# Side-chain swaps in a nanobody against CPXM1

The surface covered on human probable carboxypeptidase X1 (CPXM1) was a patch of loops that mixed charged side chains with aromatic and aliphatic ones. All structures and outcomes described here were computed, and none was measured in an experiment.

Target sequence: TGCPPLGLESLRVSDSRLEASSSQSFGLGPHRGRLNIQSGLEDGDLYDGAWCAEEQDADPWFQVDAGHPTRFSGVITQGRNSVWRYDWVTSYKVQFSNDSRTWWGSRNHSSGMDAVFPANSDPETPVLNLLPEPQVARFIRLLPQTWLQGGAPCLRAEILAC

Starting nanobody: EVQLLESGGGEVQPGGSLRLSCAASGFTFSSYAISWYRQAPGKQREWVSTIYSGGKTNYAESVKGRFTISRDNAKNTLYLQMSSLRAEDTAVYYCARHGSKGSWYAFDYWGQGTLVTVKP

Structure prediction before any mutation:
Amino acid sequence: TGCPPLGLESLRVSDSRLEASSSQSFGLGPHRGRLNIQSGLEDGDLYDGAWCAEEQDADPWFQVDAGHPTRFSGVITQGRNSVWRYDWVTSYKVQFSNDSRTWWGSRNHSSGMDAVFPANSDPETPVLNLLPEPQVARFIRLLPQTWLQGGAPCLRAEILAC
Amino acid sequence: EVQLLESGGGEVQPGGSLRLSCAASGFTFSSYAISWYRQAPGKQREWVSTIYSGGKTNYAESVKGRFTISRDNAKNTLYLQMSSLRAEDTAVYYCARHGSKGSWYAFDYWGQGTLVTVKP
Repeated sequence: TGCPPLGLESLRVSDSRLEASSSQSFGLGPHRGRLNIQSGLEDGDLYDGAWCAEEQDADPWFQVDAGHPTRFSGVITQGRNSVWRYDWVTSYKVQFSNDSRTWWGSRNHSSGMDAVFPANSDPETPVLNLLPEPQVARFIRLLPQTWLQGGAPCLRAEILAC
Repeated sequence: EVQLLESGGGEVQPGGSLRLSCAASGFTFSSYAISWYRQAPGKQREWVSTIYSGGKTNYAESVKGRFTISRDNAKNTLYLQMSSLRAEDTAVYYCARHGSKGSWYAFDYWGQGTLVTVKP
């Protein structure tokens, strides 16, 4: 009855379909931005527990290529699972594209302005946001707007699609 | 100033129990993973247990089932409950804060240690 997950958590969406505006390190790259992914326990391993953009990135985004036109209906986010530091996004916008060049935003239905979705307030609790209107597109971007003060924009995600 | 102060060490008989404490100050304790390490005379420092910011725990195989790590974020205190103690558990026990991102070492601050002696 609800739309199923696209497959970030399950690895049905391969690493090659995930991109980001920037990453603090390989171990915090977009391939780690998968819902429920867990950090490795050794300092210096390449398996941190989220995607994290660079602190200097003025316009951070996390992008998923579904590979074909897909009806996107919702987004689930978590913060960063880490051995030494938690971080999390507290709000984000969502954009869509068919070619990864021209983007349009999810709109607040009543106002017509870009929707801003409340995100996380701790590192682990997943937060679901249903899109005001499902969108048919190939690419979806999450664009962090605010995050933990003094931290960095970090997230793990799953996408719901029918 | 970051400080980590261990306490609770002492002498105990085999099979006995001790509870170690590590009082933390000078940083946001709840945001960091903290570990226990130990060093027996003439041996290298050995990892014992880690507790992560969300409360998940991990243990060295040699102490699983006998030691329990916990934290009280309201009191900025890390604990290690040790039971079924054996002679090979004799060591100086240290708490250590995990390093920030980009550190070349696992830990950036260590306590002074507390001695645990399991009598023969």

Residues were numbered sequentially along each chain, without an antibody scheme. Each candidate was made from the working design, the best one so far. The starting nanobody could not be placed reliably on the target.

## The binder's three CDR loops

Candidate 1 combined Gly99Val, Lys101Thr and Trp104Thr in CDR3 and brought no predicted change. With these small, branched side chains the binder still lacked a dependable pose, and the swaps were dropped.

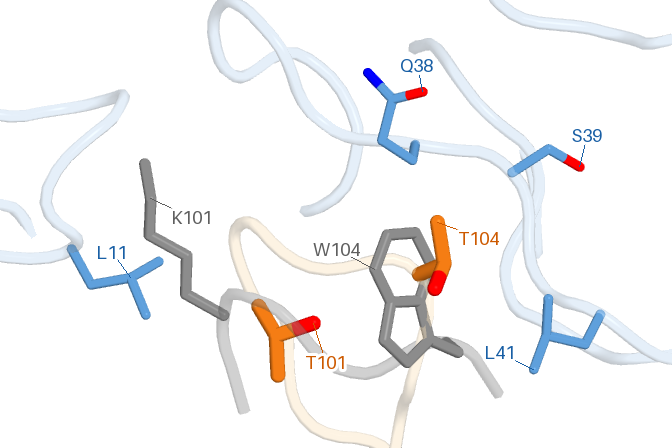
Lys101Thr and Trp104Thr near target Leu11, Gln38, Ser39 and Leu41, with the old binder laid onto the new pose (old side chains gray, new ones orange, target residues blue). The close-ups each come from a single predicted structure, whose polar contacts are dashed; only those that persist from model to model count as bonds in the text.

Candidate 2 paired Ser31His in CDR1 with Lys101Pro in CDR3 and was predicted to fare as poorly as the start. Its placement was too uncertain to assign contacts, and neither swap was kept.

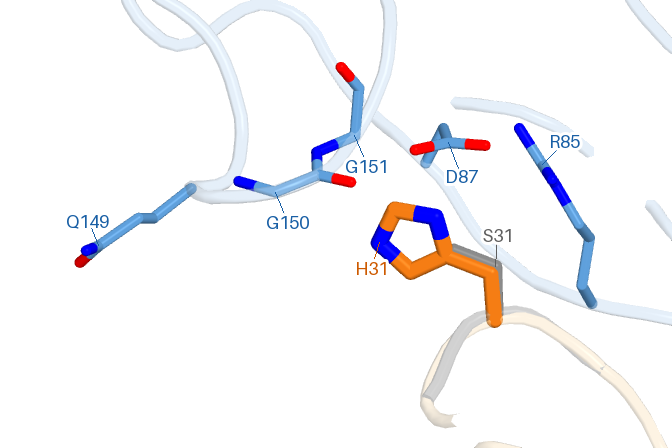
Ser31His near target Arg85, Asp87 and Gln149, with the old binder laid onto the new pose.

Candidate 3, Gly54Val in CDR2, left the prediction equally poor. Trading a flexible glycine for a hydrophobic side chain did not settle the pose, so the starting sequence remained the working design.

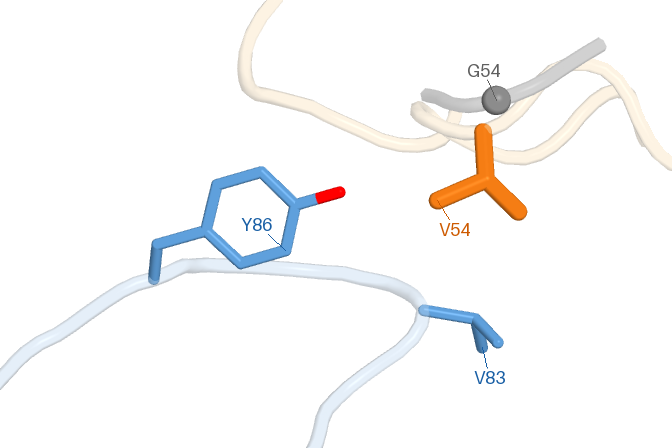
Gly54Val near target Val83 and Tyr86, with the old binder laid onto the new pose.

Candidate 4 carried Thr50Arg and Ser53Thr in CDR2 with Gly99Asp and Gly102Arg in CDR3, and was predicted to bind far more tightly. A defined pose emerged, in which binder Arg50 formed a salt bridge with target Asp43 and lay against Trp84. Arginine suits such a site because its flat, charged end can pair with a carboxylate and rest on an aromatic ring. Binder Thr53 hydrogen-bonded to the backbone of target Ser82 and Val83 and fitted against the stretch from Val83 to Tyr86. Binder Asp99 and Arg102 made no lasting contact. This pointed to CDR2 as the source of the gain, although no swap was tested alone. All four were carried forward.

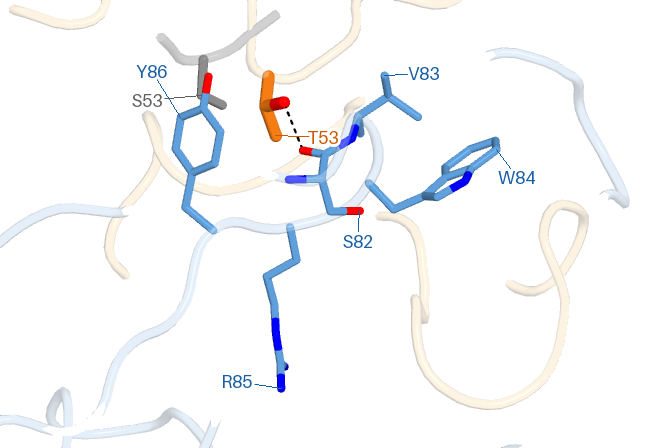
Ser53Thr beside target Ser82, Val83, Trp84, Arg85 and Tyr86.

## Around target Tyr86 and the Leu41 to Asp48 loop

Candidate 5, Ser31His with Trp104Tyr, gave a slight predicted gain. Binder position 31 kept its main-chain hydrogen bond to target Tyr86, while the histidine ring added packing against Tyr86, Trp88 and Leu148. In CDR3, Trp104 had rested on target Asp43, Gly44 and Trp84. The tyrosine met Asp45, Leu46 and Trp84 and hydrogen-bonded to the backbone from Asp45 to Tyr47, a role suited to a ring bearing a hydroxyl. Either swap could have contributed, and both were kept.

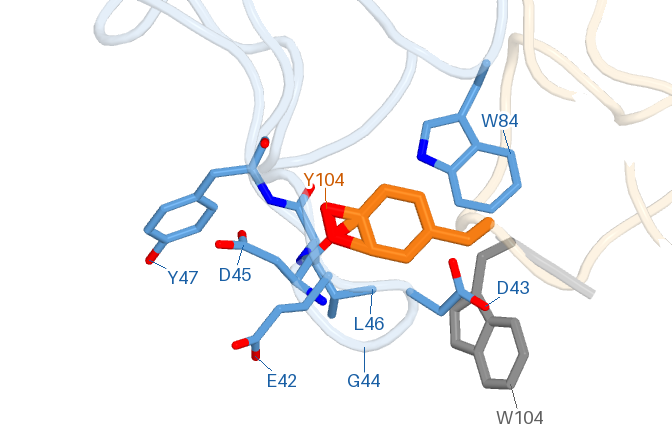
Trp104Tyr beside the target loop from Glu42 to Tyr47 and Trp84.

With His31Asn and Lys101Pro in candidate 6, the modelled interaction became stronger. Binder Asn31 held on to target Tyr86 but no longer reached Trp88 or Leu148. Binder Lys101 had touched target Gln24 and formed a salt bridge with Glu55, whereas proline sat against Leu46, Asp48 and Trp84. Elsewhere, binder Tyr105 lost its hold on target Asp43, and binder Asp99 came near the like charge of target Glu55. Proline's packing and stiffening of CDR3 may have outweighed these costs, though it had not rescued the unplaced binder in candidate 2. Both swaps entered the working design.

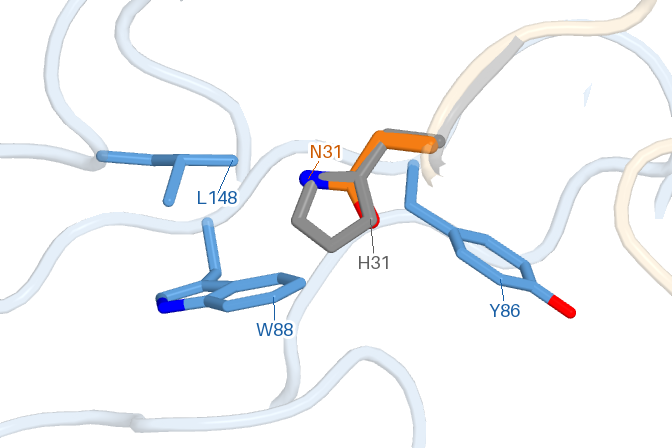
His31Asn beside target Tyr86, Trp88 and Leu148.

Candidate 7, Lys56Arg with Tyr105Asp, was predicted to bind slightly more tightly. In CDR2, Lys56 had lacked a stable partner, while arginine, with its broader hydrogen-bonding group, reached the backbone of target Leu41. Binder position 105 made no persistent contact before or after. The new hydrogen bond was a plausible but unproven cause, and both swaps were retained.

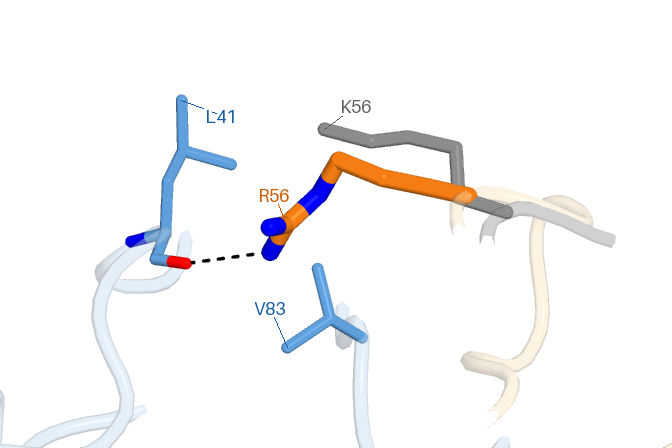
Lys56Arg beside target Leu41 and Val83.

Candidate 8 combined Asn31Leu, Ala33Trp and Arg56Met and produced a large predicted loss. The binder could no longer be placed reliably. Its residues 31, 33 and 56 had hydrogen-bonded to the backbone of target Tyr86, Trp84 and Leu41, respectively. Ala33, in CDR1, had also sat directly against Trp84, so tryptophan may have been too bulky there, and methionine could not supply arginine's side-chain hydrogen bond. The loss could not be assigned to one swap, and all were discarded.

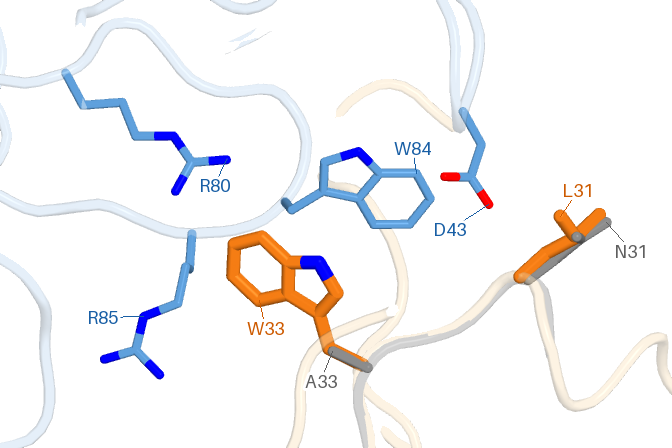
Ala33Trp and Asn31Leu near target Asp43, Arg80, Trp84 and Arg85, with the old binder laid onto the new pose.

## Target Asp43 and the patch between Leu28 and Trp84

Candidate 9, Asn58Lys with Ser100Trp, left predicted binding about the same. In CDR2, Asn58 had only grazed target Asp43, and lysine formed a salt bridge with it. In CDR3, Ser100 had brushed target Leu28, Arg80 and Trp84, whereas tryptophan spread across Leu28, Leu46, Tyr47, Asp48 and Trp84 and hydrogen-bonded to Ser25. Binder Asn31 gained contact with target Trp88, and binder Pro101 lost Asp48. The richer contacts did not explain the flat outcome, and the swaps were not kept.

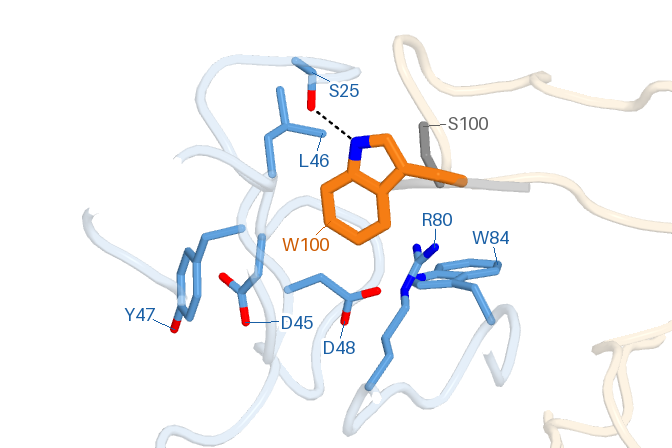
Ser100Trp among target Ser25, Leu46, Tyr47, Asp48 and Trp84.

In candidate 10, Asn31His and Ser100Trp were predicted to be harmless but of no benefit. Histidine again reached target Trp88 and Leu148, and tryptophan covered the same patch. However, binder Pro101 shifted from target Asp48 and Trp84 toward Gln24, Ser25 and Leu28, and binder Asp99 lost a salt bridge it had by then formed with target Arg85. Gains and losses may have cancelled, and the working design stood.

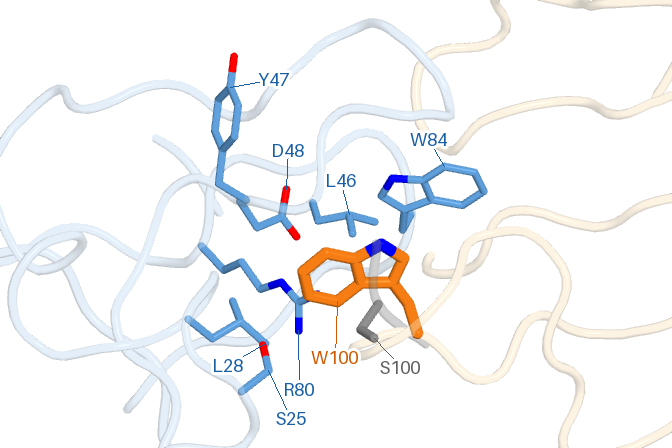
Ser100Trp among target Leu28, Leu46, Tyr47, Asp48 and Trp84.

Candidate 11, with Asn31His, Ser100Trp and Ser103Gly, was predicted to bind about as well as the working design. Binder His31 and Trp100 packed as in candidate 10, and Gly103 skimmed target Leu46 where serine had had no regular partner. Binder Tyr104 gained packing against target Asp43, Gly44 and Trp84, while binder Asp99 lost Arg85 and Pro101 lost Asp48 and Trp84. The added glycine made no evident difference, and the set was dropped.

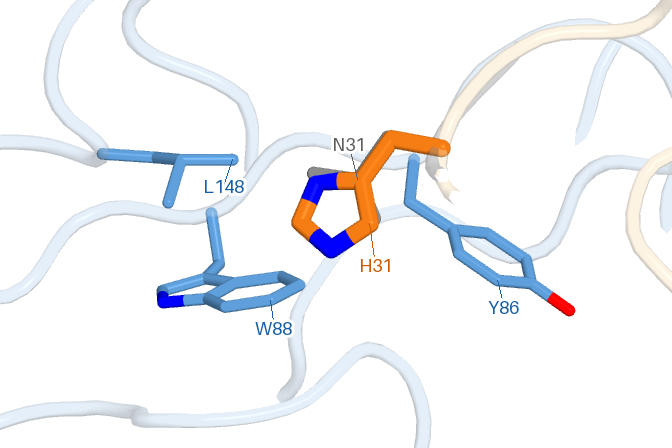
Asn31His beside target Tyr86, Trp88 and Leu148.

Candidate 12, with Asn31His, Asn58Lys and Ser100Trp, yielded a slight predicted gain. Binder His31 extended to target Trp88 and Leu148, Lys58 packed against and paired with target Asp43, and Trp100 filled the patch that serine had scarcely reached. Binder Pro101 exchanged target Asp48 and Trp84 for Gln24, and binder Tyr104 gained Asp43 and Trp84. Since candidate 9 lacked only His31 and candidate 10 only Lys58, small contributions probably added up. All three swaps were carried forward.

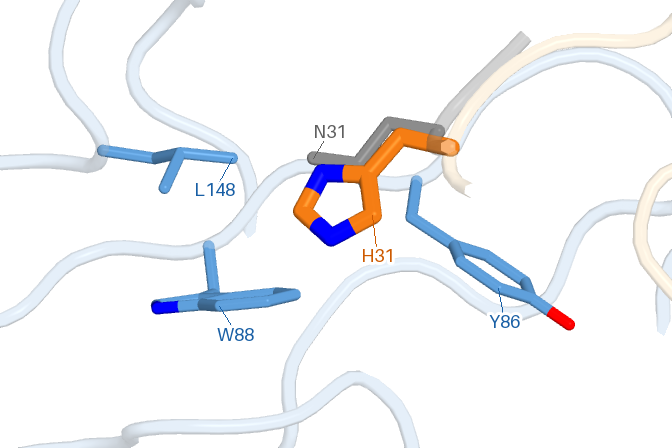
Asn31His with target Tyr86, Trp88 and Leu148.

## The binder's CDR3 and position 56

Candidate 13 introduced Trp100Tyr, Ser103Gly and Ala106Tyr, and the modelled interaction was essentially unchanged. The smaller ring at binder position 100 kept target Leu28, Asp48 and Trp84 but gave up Leu46 and Tyr47. Position 103 lost its faint touch on Leu46, and position 106 engaged the target with neither side chain. None of the swaps was adopted.

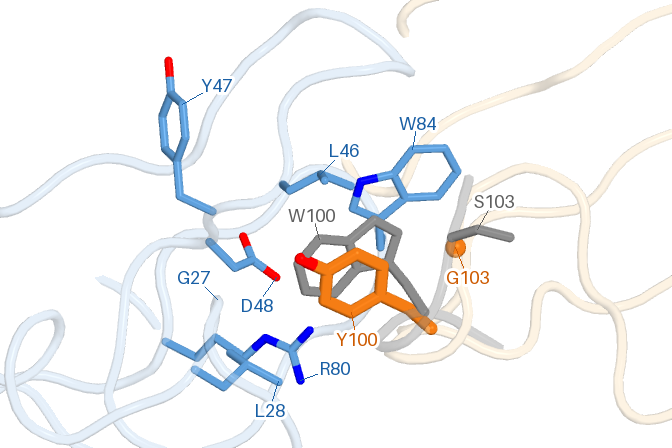
Trp100Tyr and Ser103Gly near target Leu28, Leu46, Tyr47, Asp48 and Trp84.

Candidate 14, with Trp100Tyr, Ser103Gly and Tyr109Ile, showed neither a predicted gain nor a loss. Binder positions 100 and 103 changed as in candidate 13, position 109 had no stable partner either way, and Lys58 lost its packing against target Asp43. The working design was retained.

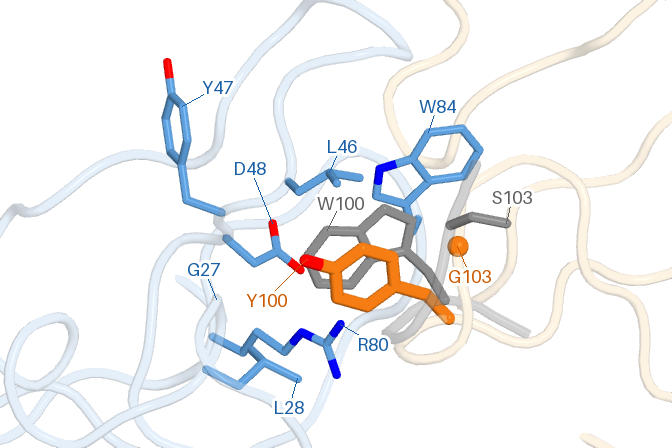
Trp100Tyr and Ser103Gly with target Leu28, Leu46, Asp48, Arg80 and Trp84.

In candidate 15, Arg56Lys, Ser103Gly and Tyr109Ile were together predicted to be harmless. Lysine gave up the hydrogen bond to target Leu41, suggesting that this bond mattered little here, and neither new CDR3 residue held a contact. With no improvement, the swaps were set aside.

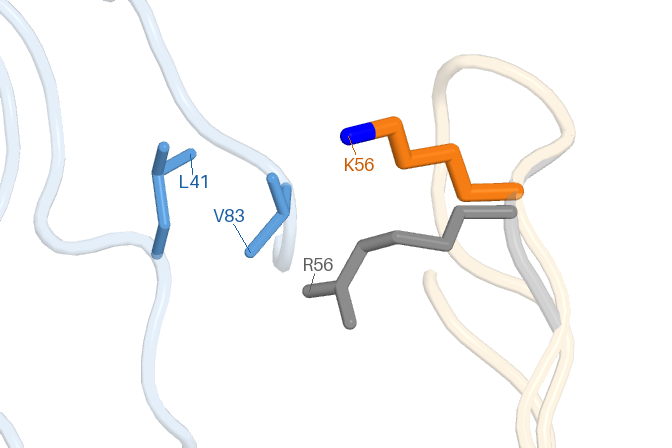
Arg56Lys beside target Leu41 and Val83.

Candidate 16, Trp100Tyr with Ser103Gly, was predicted to bind slightly more weakly. Binder Tyr100 retained only target Asp48 and Trp84, losing Leu28 as well as Leu46 and Tyr47, and Gly103 held no contact. Reduced coverage may have caused the loss, but the same pair was tolerated in candidates 13 and 14, so any preference for tryptophan was mild. The pair was rejected.

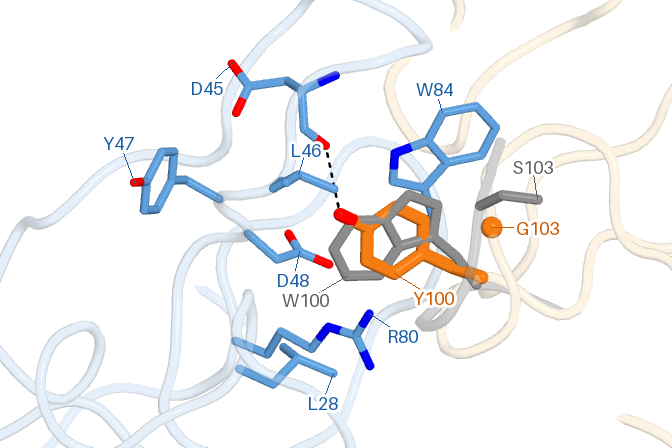
Trp100Tyr and Ser103Gly near target Leu28, Asp45, Leu46, Tyr47, Asp48 and Trp84.

## The whole interface

Candidate 12 was the best design overall, with a confidently modelled interface and far tighter predicted binding than the start. It carried Ser31His, Thr50Arg, Ser53Thr, Lys56Arg, Asn58Lys, Gly99Asp, Ser100Trp, Lys101Pro, Gly102Arg, Trp104Tyr and Tyr105Asp.

Final sequence: EVQLLESGGGEVQPGGSLRLSCAASGFTFSHYAISWYRQAPGKQREWVSRIYTGGRTKYAESVKGRFTISRDNAKNTLYLQMSSLRAEDTAVYYCARHDWPRSYDAFDYWGQGTLVTVKP

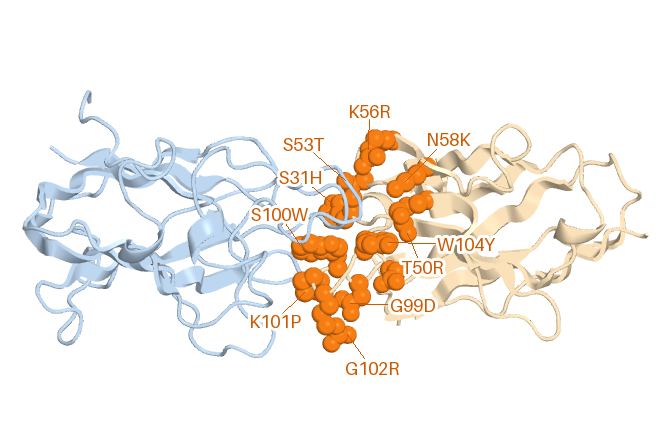
The final complex, with the target pale blue, the binder pale orange and side chains that differ from the start as orange spheres.

The predictions favored a binder that surrounded target Trp84, here with Ala33, Arg50, Tyr52, Thr53, His98, Trp100 and Tyr104. They also favored positive side chains at binder positions 50 and 58 facing target Asp43, and hydrogen bonds from positions 31, 33 and 53 to the target backbone between Ser82 and Tyr86. Arg50 and Thr53 arrived with the largest predicted gain and Pro101 with a clear one. Rings at 31, 100 and 104 and arginine at 56 accompanied only slight gains, always in combination.

The main thing to avoid appeared to be bulk at position 33, although that swap was never isolated. Changes at binder positions 103, 106 and 109, which had little or no contact with the target, offered no predicted benefit.